# Remodelling a Helical Minibinder on a Mussel TIR Domain

The target was a TIR domain-containing protein from the mussel *Mytilus*. TIR domains are best known as signalling modules of innate immunity that work by associating with other proteins. The site poses a mixed chemical problem. Its centre is greasy, lined by aliphatic and aromatic side chains from helices and strands, and it rewards close apolar contact. Its rim carries charged side chains, tyrosine hydroxyls and exposed loop backbone, all of which lose water on binding and need polar partners in return. A binder must therefore fill the centre without neglecting the edge.

Target sequence: MKLRHYQPLSDDFNYDAFISYSHKDIPWVKTLHDKLDSKGFSLCLYHKDFQGGMPIAECIVEAINSSRKVVFVITEDFLESSWGTYEIEMTRMHAFREGRESMVVVILRDDIEKDKLPKALKEIWSKVVCIVWPSDPDAPYNSEEKFYEKLCITLADGRKRINDDNNSNEIV

Starting binder, an 80-residue minibinder: QLTKKERDEMRKEVERDLSFFTDELEKLLEENGIHHHHHFFFDFFDGHGKEFFFIQLAIFILIHLRRDLDIMDAEEEARQ

Computed backbone of the complex, before any changes:
């Protein structure tokens, strides 16, 4: 008998994504959550899902372990001030270069310039999924509707669905 | 394609680095008075966004790489 029955990786996750965000973005993140929740996606959010009585660091580790993807909401507030020692530690980390960058999703807000991004993110930038929130709601190729279409496709990647051919019209 | 020896060596690095970043996360939060679901967490987050981003990114990559190494080991054992 083989050592154990192995389940697909996507079946072991409680959440499609863990979302990392600033408190200044909570109203926007709540809208994001409500939209994706209505489409059947499960998101882990600090203000909704962290269990009282557990240290916050343990909550973060557990959220990451229970989530198939991570979504970073990068805003101008995120980019303020100098870099920290952790950027250096990440460039030393061998696993970072061999990591699962396809599971990392970056939502860019506030028209952020690429030159201001952290070094570690720049090194994997061509490999991560980057989705830009429209600063111009009338942009013909990057409207809010197009943003959500791209995000839903990205979050569905690696997700197991029972009847995918019947669900293609439900994501609209 | 990784050999078993290469996977074992990588796992040791992953566990060491995971311990480092989880310890740094706990230290950072505790030094700023952030405990069990503390309501000041978001004020702290805004002041430490870059550190918090890198720590979370590191922990995410390490946890999922460890999971992949476990899957590779299980698949190899199943073929034997």
């Amino acid at each position: 008998m083989k050592l154990r029955h192995y389940q697909p990786l996507s079946d072991d996750f409680n959440y499609d994504a863990f979302i990392s965000y600033s408190h200044k973005d909570i109203p926007w993140v709540k809208t994001l959550h409500d939209k994706l929740d209505s489409k059947g996606f499960s998101l882990c959010l600090y203000h909704k899902d962290f269990q009282g009585g557990m240290p916050i660091a343990e909550c973060i580790v557990e959220a990451i372990n229970s989530s198939r993807k991570v979504v970073f909401v990068i805003t101008e507030d995120f980019l303020e001030s100098s870099w920290g020692t952790y950027e250096i530690e990440m460039t030393r980390m061998h696993a970072f270069r061999e990591g699962r960058e396809s599971m990392v999703v970056v939502i860019l807000r506030d028209d952020i310039e690429k030159d201001k991004l952290p070094k570690a993110l720049k090194e994997i930038w061509s490999k991560v999924v980057c989705i830009v929130w429209p600063s111009d709601p009338d942009a013909p190729y990057n409207s809010e509707e197009k943003f959500y279409e791209k995000l839903c496709i990205t979050l569905a990647d690696g997700r197991k669905r029972i009847n995918d051919d019947n669900n293609s019209n439900e994501i609209v | 394609q990784l050999t078993k020896k290469e996977r074992d060596e990588m796992r040791k690095e992953v566990e060491r680095d995971l311990s480092f970043f989880t310890d740094e996360l706990e230290k950072l939060l505790e030094e700023n008075g952030i405990h069990h679901h503390h309501h000041f967490f978001f004020d702290f987050f805004d002041g430490h966004g870059k550190e918090f981003f890198f720590i979370q990114l590191a922990i995410f990559i390490l946890i999922h790489l460890r999971r992949d190494l476990d899957i590779m080991d299980a698949e190899e054992e199943a073929r034997q």

The structures and outcomes described here were all computed by a structure prediction model, not measured, and may not reflect real binding.

The binder met the target with two helices and the loop joining them. Helix 2 crossed the apolar centre, which includes the target's Ile60, Phe72, Phe96 and Val104. Helix 1 lay beside the target's Ala57 and Tyr86, and the loop approached the target's Tyr46 and His23. In each round, mutations were made to the parent sequence, meaning the best design up to that point.

## 1. Tryptophan in place of Asp46, lysine in place of Gly49

Asp46, in the binder's loop, hydrogen-bonded to the target's Ser22 and His23. Gly49, at the start of helix 2, made only slight contact with the target's Phe78. The double mutant was predicted to bind far more weakly, and the parent sequence was kept. The model gave no reliable placement for the pair, so no new contacts could be read. Tryptophan cannot replace aspartate's negative charge, which may have contributed, but the two mutations were not separated.

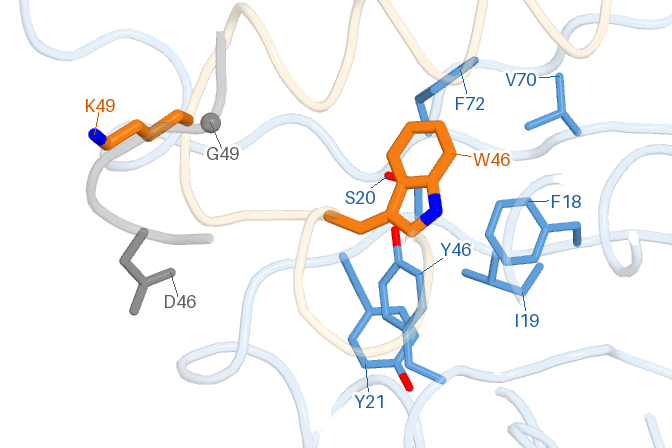
Binder mutations Asp46 to tryptophan and Gly49 to lysine, laid onto the earlier pose, with the old side chains gray, the new ones orange and target residues including Tyr21, Tyr46 and Phe72 blue. In every panel, a dashed line is a polar contact in that particular model; the text follows the consensus of the predictions, so the two can differ.

## 2. Proline in place of Phe42

Phe42, in the binder's loop, lay against the target's Tyr21, His23, Ile26 and Tyr46. By the model, the proline variant was more likely to bind, a plain gain, and it became the parent sequence. Pro42 itself kept only a light touch on the target's His23. Nearby, the binder's Asp43 now met His23, and Asp46 formed a salt bridge with the target's Lys24, though it also sat close to the like-charged Asp77. Contacts from Phe41 to the target's Ile56 and from Asp68 to its Arg100 were reduced. Proline restricts the backbone, so it may have helped hold the loop in a suitable shape; the contacts alone do not prove this.

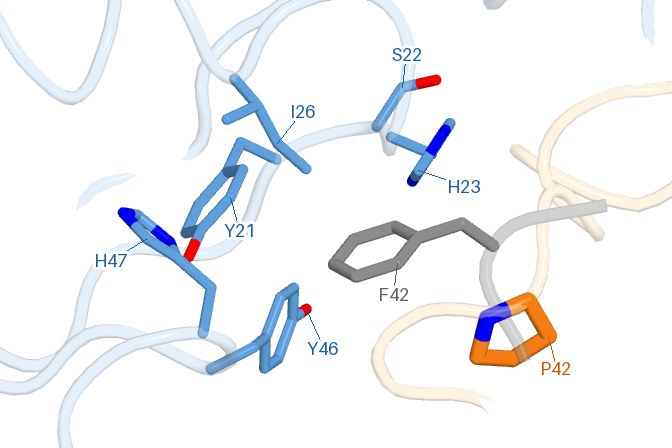
Binder mutation Phe42 to proline, near the target's Tyr21, His23, Ile26 and Tyr46.

## 3. Tyrosine in place of Leu25, aspartate in place of Glu26

Both positions lie in helix 1. Leu25 was in contact with the target's Ala57 and Ile60, while Glu26 only grazed Ala57. Computed binding went down sharply, and the parent sequence stood. No dependable pose remained to show what the new side chains did. Tyrosine brings extra bulk and a hydroxyl to an apolar contact, a possible cause, but the shorter aspartate was changed in the same round and its share is unknown.

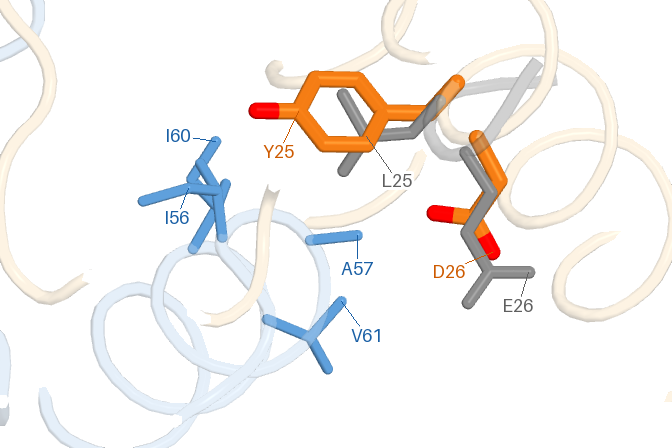
Binder mutations Leu25 to tyrosine and Glu26 to aspartate, laid onto the earlier pose, near the target's Ile56, Ala57 and Ile60.

## 4. Glutamine in place of Leu57, methionine in place of Asp68

Leu57, in the middle of helix 2, was buried against the target's Phe72, Phe96, Val104 and Ile124. Asp68, further along the same helix, formed a salt bridge with the target's Arg100. Together the mutations were predicted to destabilize the complex severely, and they were dropped. The model no longer placed the binder with confidence. Glutamine puts a polar group among apolar side chains, and methionine cannot pair with arginine's charge; either loss could matter, and this round cannot apportion them.

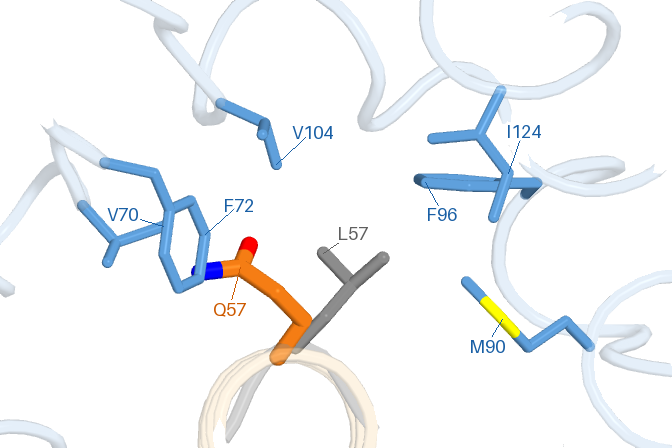
Binder mutation Leu57 to glutamine, laid onto the earlier pose, near the target's Phe72, Phe96, Val104 and Ile124.

## 5. Aspartate in place of Arg11

Arg11, in helix 1, had no lasting contact with the target. Reversing its charge nevertheless made the binder much less likely to bind, by the model, and the parent sequence was retained. No trustworthy pose was obtained for the variant. The interface contacts do not explain the size of this effect.

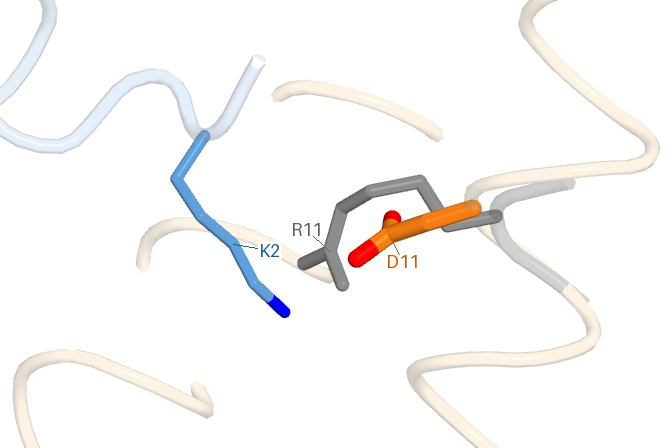
Binder mutation Arg11 to aspartate, laid onto the earlier pose, with the target's Lys2 shown.

## 6. Asparagine in place of Phe21, proline in place of Asp70

Phe21, in helix 1, lightly touched the target's Glu89 and Met93. Asp70, late in helix 2, had no steady target contact. The pair was predicted to bind far more weakly and was not carried forward. Its placement was too uncertain to give new contacts. Proline commonly disrupts a helix when placed inside one, which offers a plausible reason, but asparagine also removed an aromatic side chain, and the effects remain entangled.

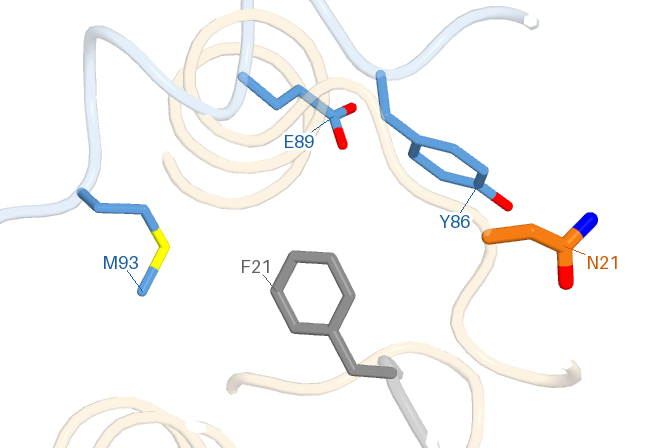
Binder mutation Phe21 to asparagine, laid onto the earlier pose, near the target's Tyr86, Glu89 and Met93.

## 7. Tyrosine in place of His37

His37, in the binder's loop, rested against the target's Gly52 and Ile56. Computed binding was essentially unchanged, so the parent sequence stayed in place. Tyr37 shifted its contact to the target's Phe50. One aromatic ring had replaced another at the edge of the site, and the exchange of neighbours appeared to balance out.

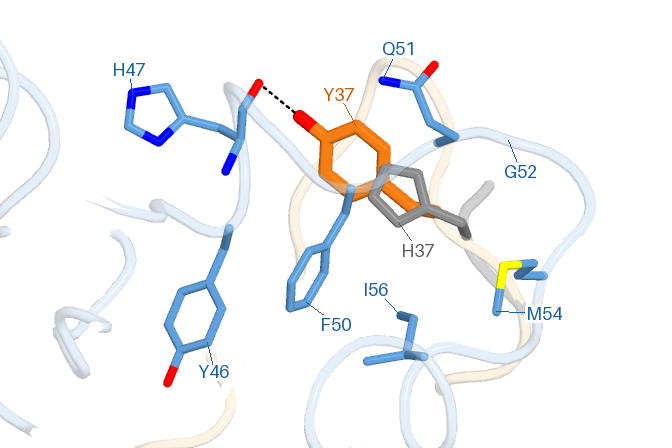
Binder mutation His37 to tyrosine, near the target's Phe50, Gly52 and Ile56.

## 8. Glutamine in place of Glu24

Glu24, in helix 1, both hydrogen-bonded to and lay against the target's Tyr86. The glutamine variant was about as likely to bind as the parent sequence, by the model, and was not adopted. Gln24 preserved the hydrogen bond, while a contact between the binder's Ile61 and the target's Ala95 was lost. Both side chains can hydrogen-bond to tyrosine, which suggests that a full negative charge was not essential here.

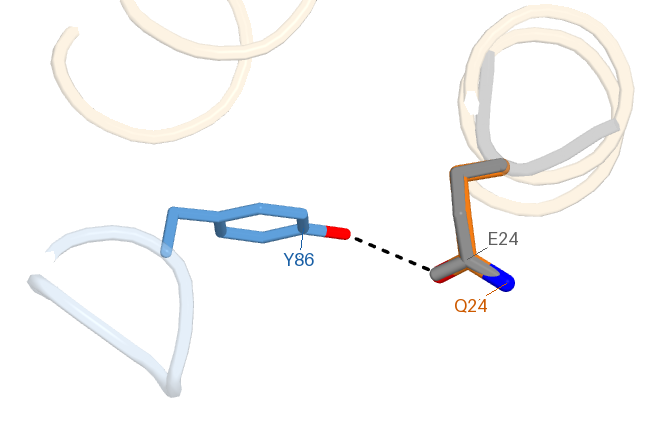
Binder mutation Glu24 to glutamine, near the target's Tyr86.

## 9. Glutamine in place of Ile55, tryptophan in place of Phe60

Ile55, in helix 2, touched the target's Tyr86. Phe60, on the same helix, was surrounded by the target's Ile64, Arg68, Lys69, Val70, Met103 and Val104. The two mutations were together predicted to destabilize the complex by a wide margin, and the parent sequence was kept. The resulting pose was unreliable. Tryptophan may have been too large for Phe60's crowded setting, but glutamine's added polarity at position 55 could also have contributed.

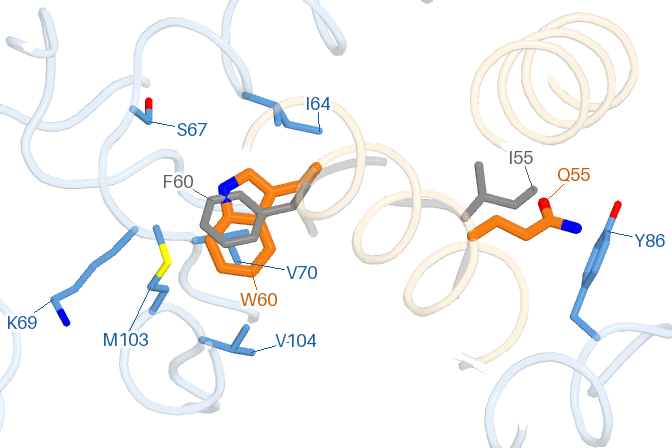
Binder mutations Phe60 to tryptophan and Ile55 to glutamine, laid onto the earlier pose, near the target's Ile64, Val70, Tyr86 and Met103.

## 10. Asparagine in place of Ile63, methionine in place of Asp70

Ile63, in helix 2, was in contact with the target's Ile64 and Asn65; Asp70 again had no steady partner. Computed binding fell heavily, and neither mutation was retained. Here the binder was placed in a shifted pose. Asn63 made only a marginal contact with the target's Tyr86, and Met70 found no partner. Contacts from the binder's Phe45 to the target's Ser22 and from Lys50 to its Phe78 also disappeared. Losing isoleucine's apolar surface may have weakened the fit, although the round did not isolate it.

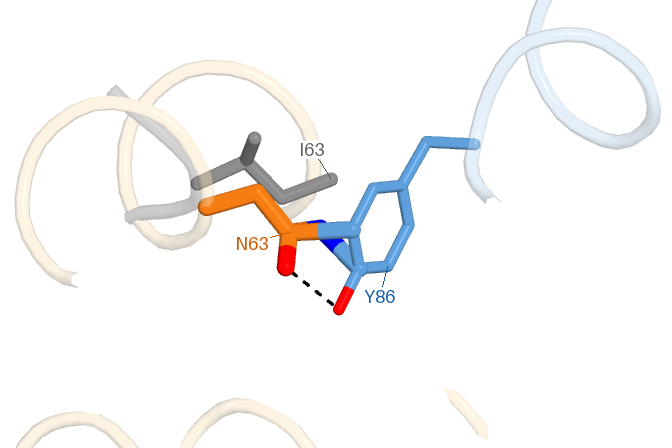
Binder mutation Ile63 to asparagine, with the old binder laid onto the new pose, near the target's Tyr86.

## 11. Arginine in place of His64

His64, in helix 2, touched the target's Phe13 and Met103, and its side chain hydrogen-bonded to the backbone of Ser67. The arginine variant was predicted to bind more weakly, a plain loss, so the parent sequence remained. Arg64 kept the contact with Phe13 and hydrogen-bonded to the backbone of both Ile64 and Ser67 in the target, but it lost Met103. The binder's Asp46 also lost its salt bridge with the target's Lys24. The extra hydrogen bond apparently did not make up for what was given up.

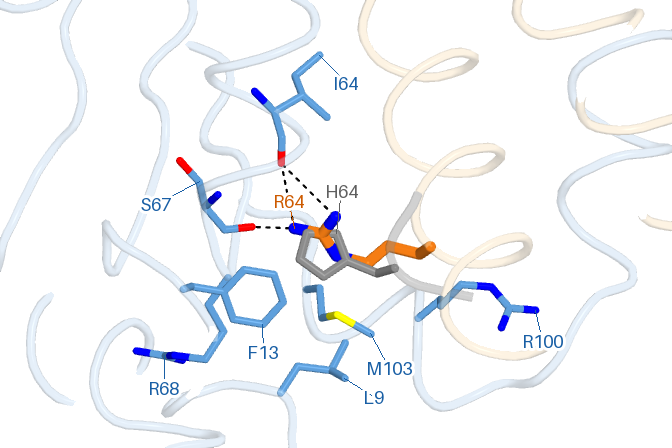
Binder mutation His64 to arginine, near the target's Phe13, Ile64, Ser67 and Met103.

## 12. Methionine in place of Ile63

This round returned to Ile63 alone, still set against the target's Ile64 and Asn65. By the model, the methionine variant was far less likely to bind, and it was set aside. No secure pose was available to show its contacts. Since methionine is also apolar, polarity cannot be the whole explanation at this position; the compact, branched shape of isoleucine may matter too.

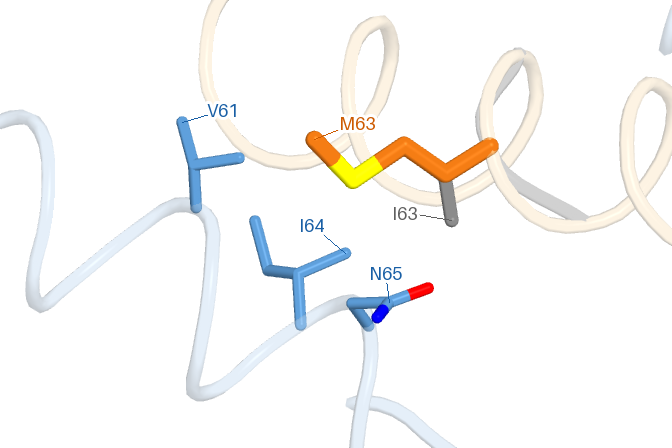
Binder mutation Ile63 to methionine, laid onto the earlier pose, near the target's Val61, Ile64 and Asn65.

## 13. Glycine in place of Lys50, phenylalanine in place of Ile61

Lys50, near the start of helix 2, lay along the target's Phe78, Leu79 and Trp83. Its side chain hydrogen-bonded to the backbone of Leu79 and Ser81, and its own backbone hydrogen-bonded to Ser81. Ile61, further along the helix, touched the target's Met93, Ala95 and Phe96. The double mutant was predicted to bind more tightly, a plain improvement, and became the parent sequence. Gly50 kept the backbone hydrogen bond to Ser81. Phe61 reached the target's Met93, Phe96, Arg97, Arg100 and Val104. The larger apolar ring may have helped by covering more of the target, but the round did not show which mutation deserved the credit.

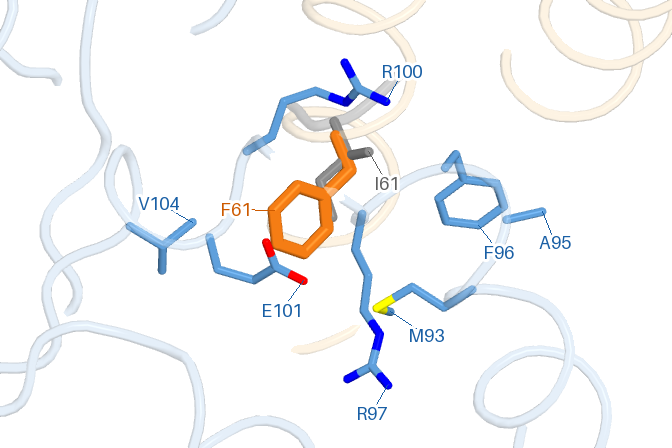
Binder mutation Ile61 to phenylalanine, near the target's Met93, Phe96, Arg100 and Val104.

## 14. Phenylalanine in place of Leu29

Leu29, in helix 1, contacted the target's Ile56 and Ala57. The mutation left computed binding nearly level, and the parent sequence was not replaced. Phe29 kept Ile56 and exchanged Ala57 for Ile60. Both side chains are apolar, which probably explains why either was accepted.

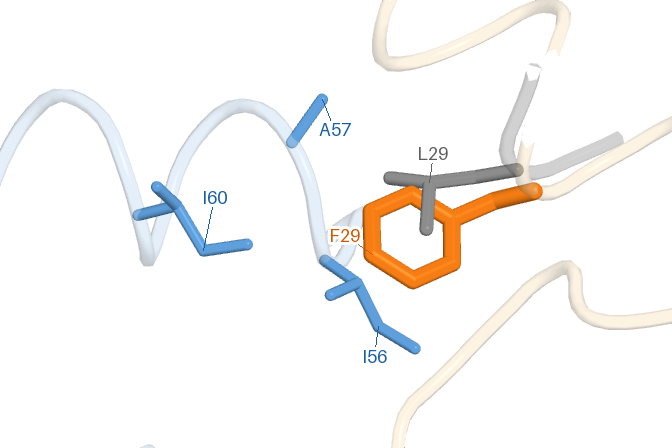
Binder mutation Leu29 to phenylalanine, near the target's Ile56, Ala57 and Ile60.

## 15. Leucine in place of Phe61

Phe61, now part of the parent sequence, spanned the target's Met93, Phe96, Arg97, Arg100 and Val104. Leucine was predicted to bind about equally well, and Phe61 was retained. Leu61 kept only Phe96 and Arg100, but the binder's Phe21 gained contacts with the target's Tyr86 and Met93, and Phe41 gained one with Ile56. Some neighbouring helix 2 contacts were lost. These changes may have offset one another, and an aromatic ring did not appear to be required.

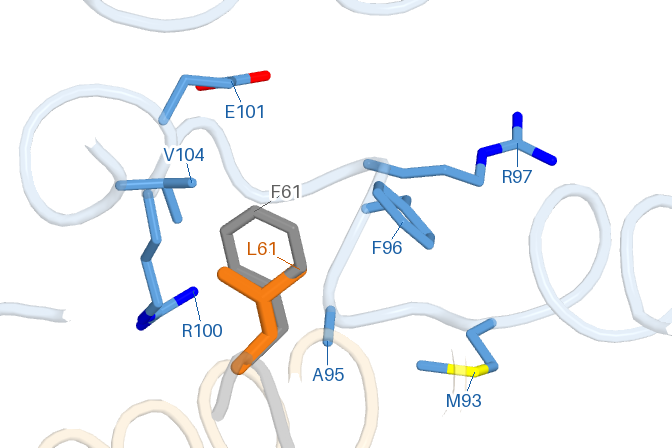
Binder mutation Phe61 to leucine, near the target's Met93, Phe96, Arg97 and Arg100.

## 16. Glutamate in place of Arg67, leucine in place of Ala78

Arg67, late in helix 2, lay against the target's Phe13. Ala78, near the binder's end, had no steady target contact. The pair was predicted to destabilize the complex strongly, and the parent sequence was left unchanged. The model offered no firm pose. Glutamate reversed the charge at position 67, a possible cause, but the contribution of Leu78 could not be excluded.

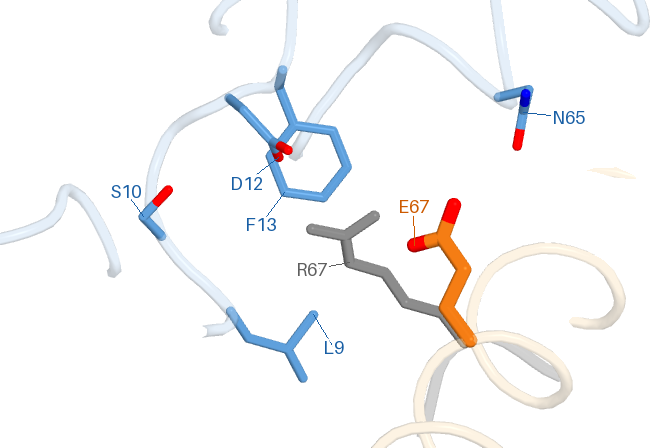
Binder mutation Arg67 to glutamate, laid onto the earlier pose, near the target's Leu9, Asp12 and Phe13.

## The final design

The best design carried proline at position 42, glycine at 50 and phenylalanine at 61. It was predicted to bind more tightly than the starting binder, by a plain margin, and its modelled interface was confident.

Final binder: QLTKKERDEMRKEVERDLSFFTDELEKLLEENGIHHHHHFFPDFFDGHGGEFFFIQLAIFFLIHLRRDLDIMDAEEEARQ

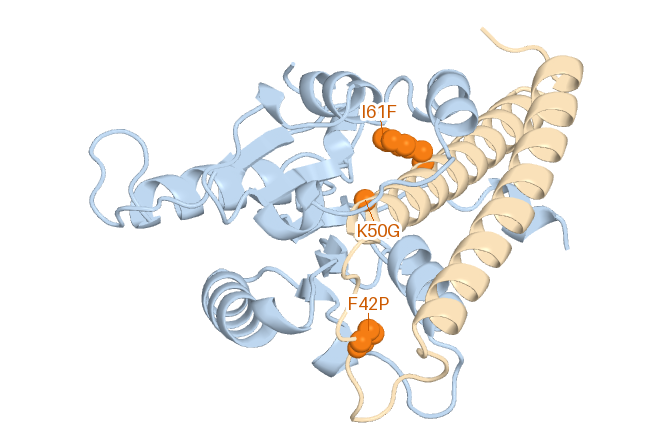
The whole final complex, with the target pale blue, the binder pale orange and the side chains that differ from the start shown as orange spheres.

## What this target wants from a binder

The predictions favored a helix 2 with a well-fitted apolar face. Leu57, Phe60, Phe61 and Ile63 carried much of this contact, against target residues that included Phe72, Val104, Phe96 and Ile64. Position 63 was the most clearly demanding, since methionine alone was costly there. Position 61 accepted phenylalanine or leucine. Polar glutamine at 57 and bulky tryptophan at 60 are best avoided, though each was tested only alongside another mutation.

At the rim, the predictions favored histidine over arginine at 64 and a hydrogen-bonding side chain, either glutamate or glutamine, at 24. Keeping Asp68 opposite the target's Arg100 is sensible, but its value was not isolated. In helix 1, an apolar side chain suited position 29, and leucine remained the safer choice at 25. Proline was favored at 42 in the loop, and glycine at 50 was compatible with the backbone hydrogen bond to the target's Ser81.

Contact alone was an incomplete guide. Arg11 had no steady partner, yet reversing its charge was predicted to be very damaging. Positions away from the interface therefore deserve the same caution as those within it.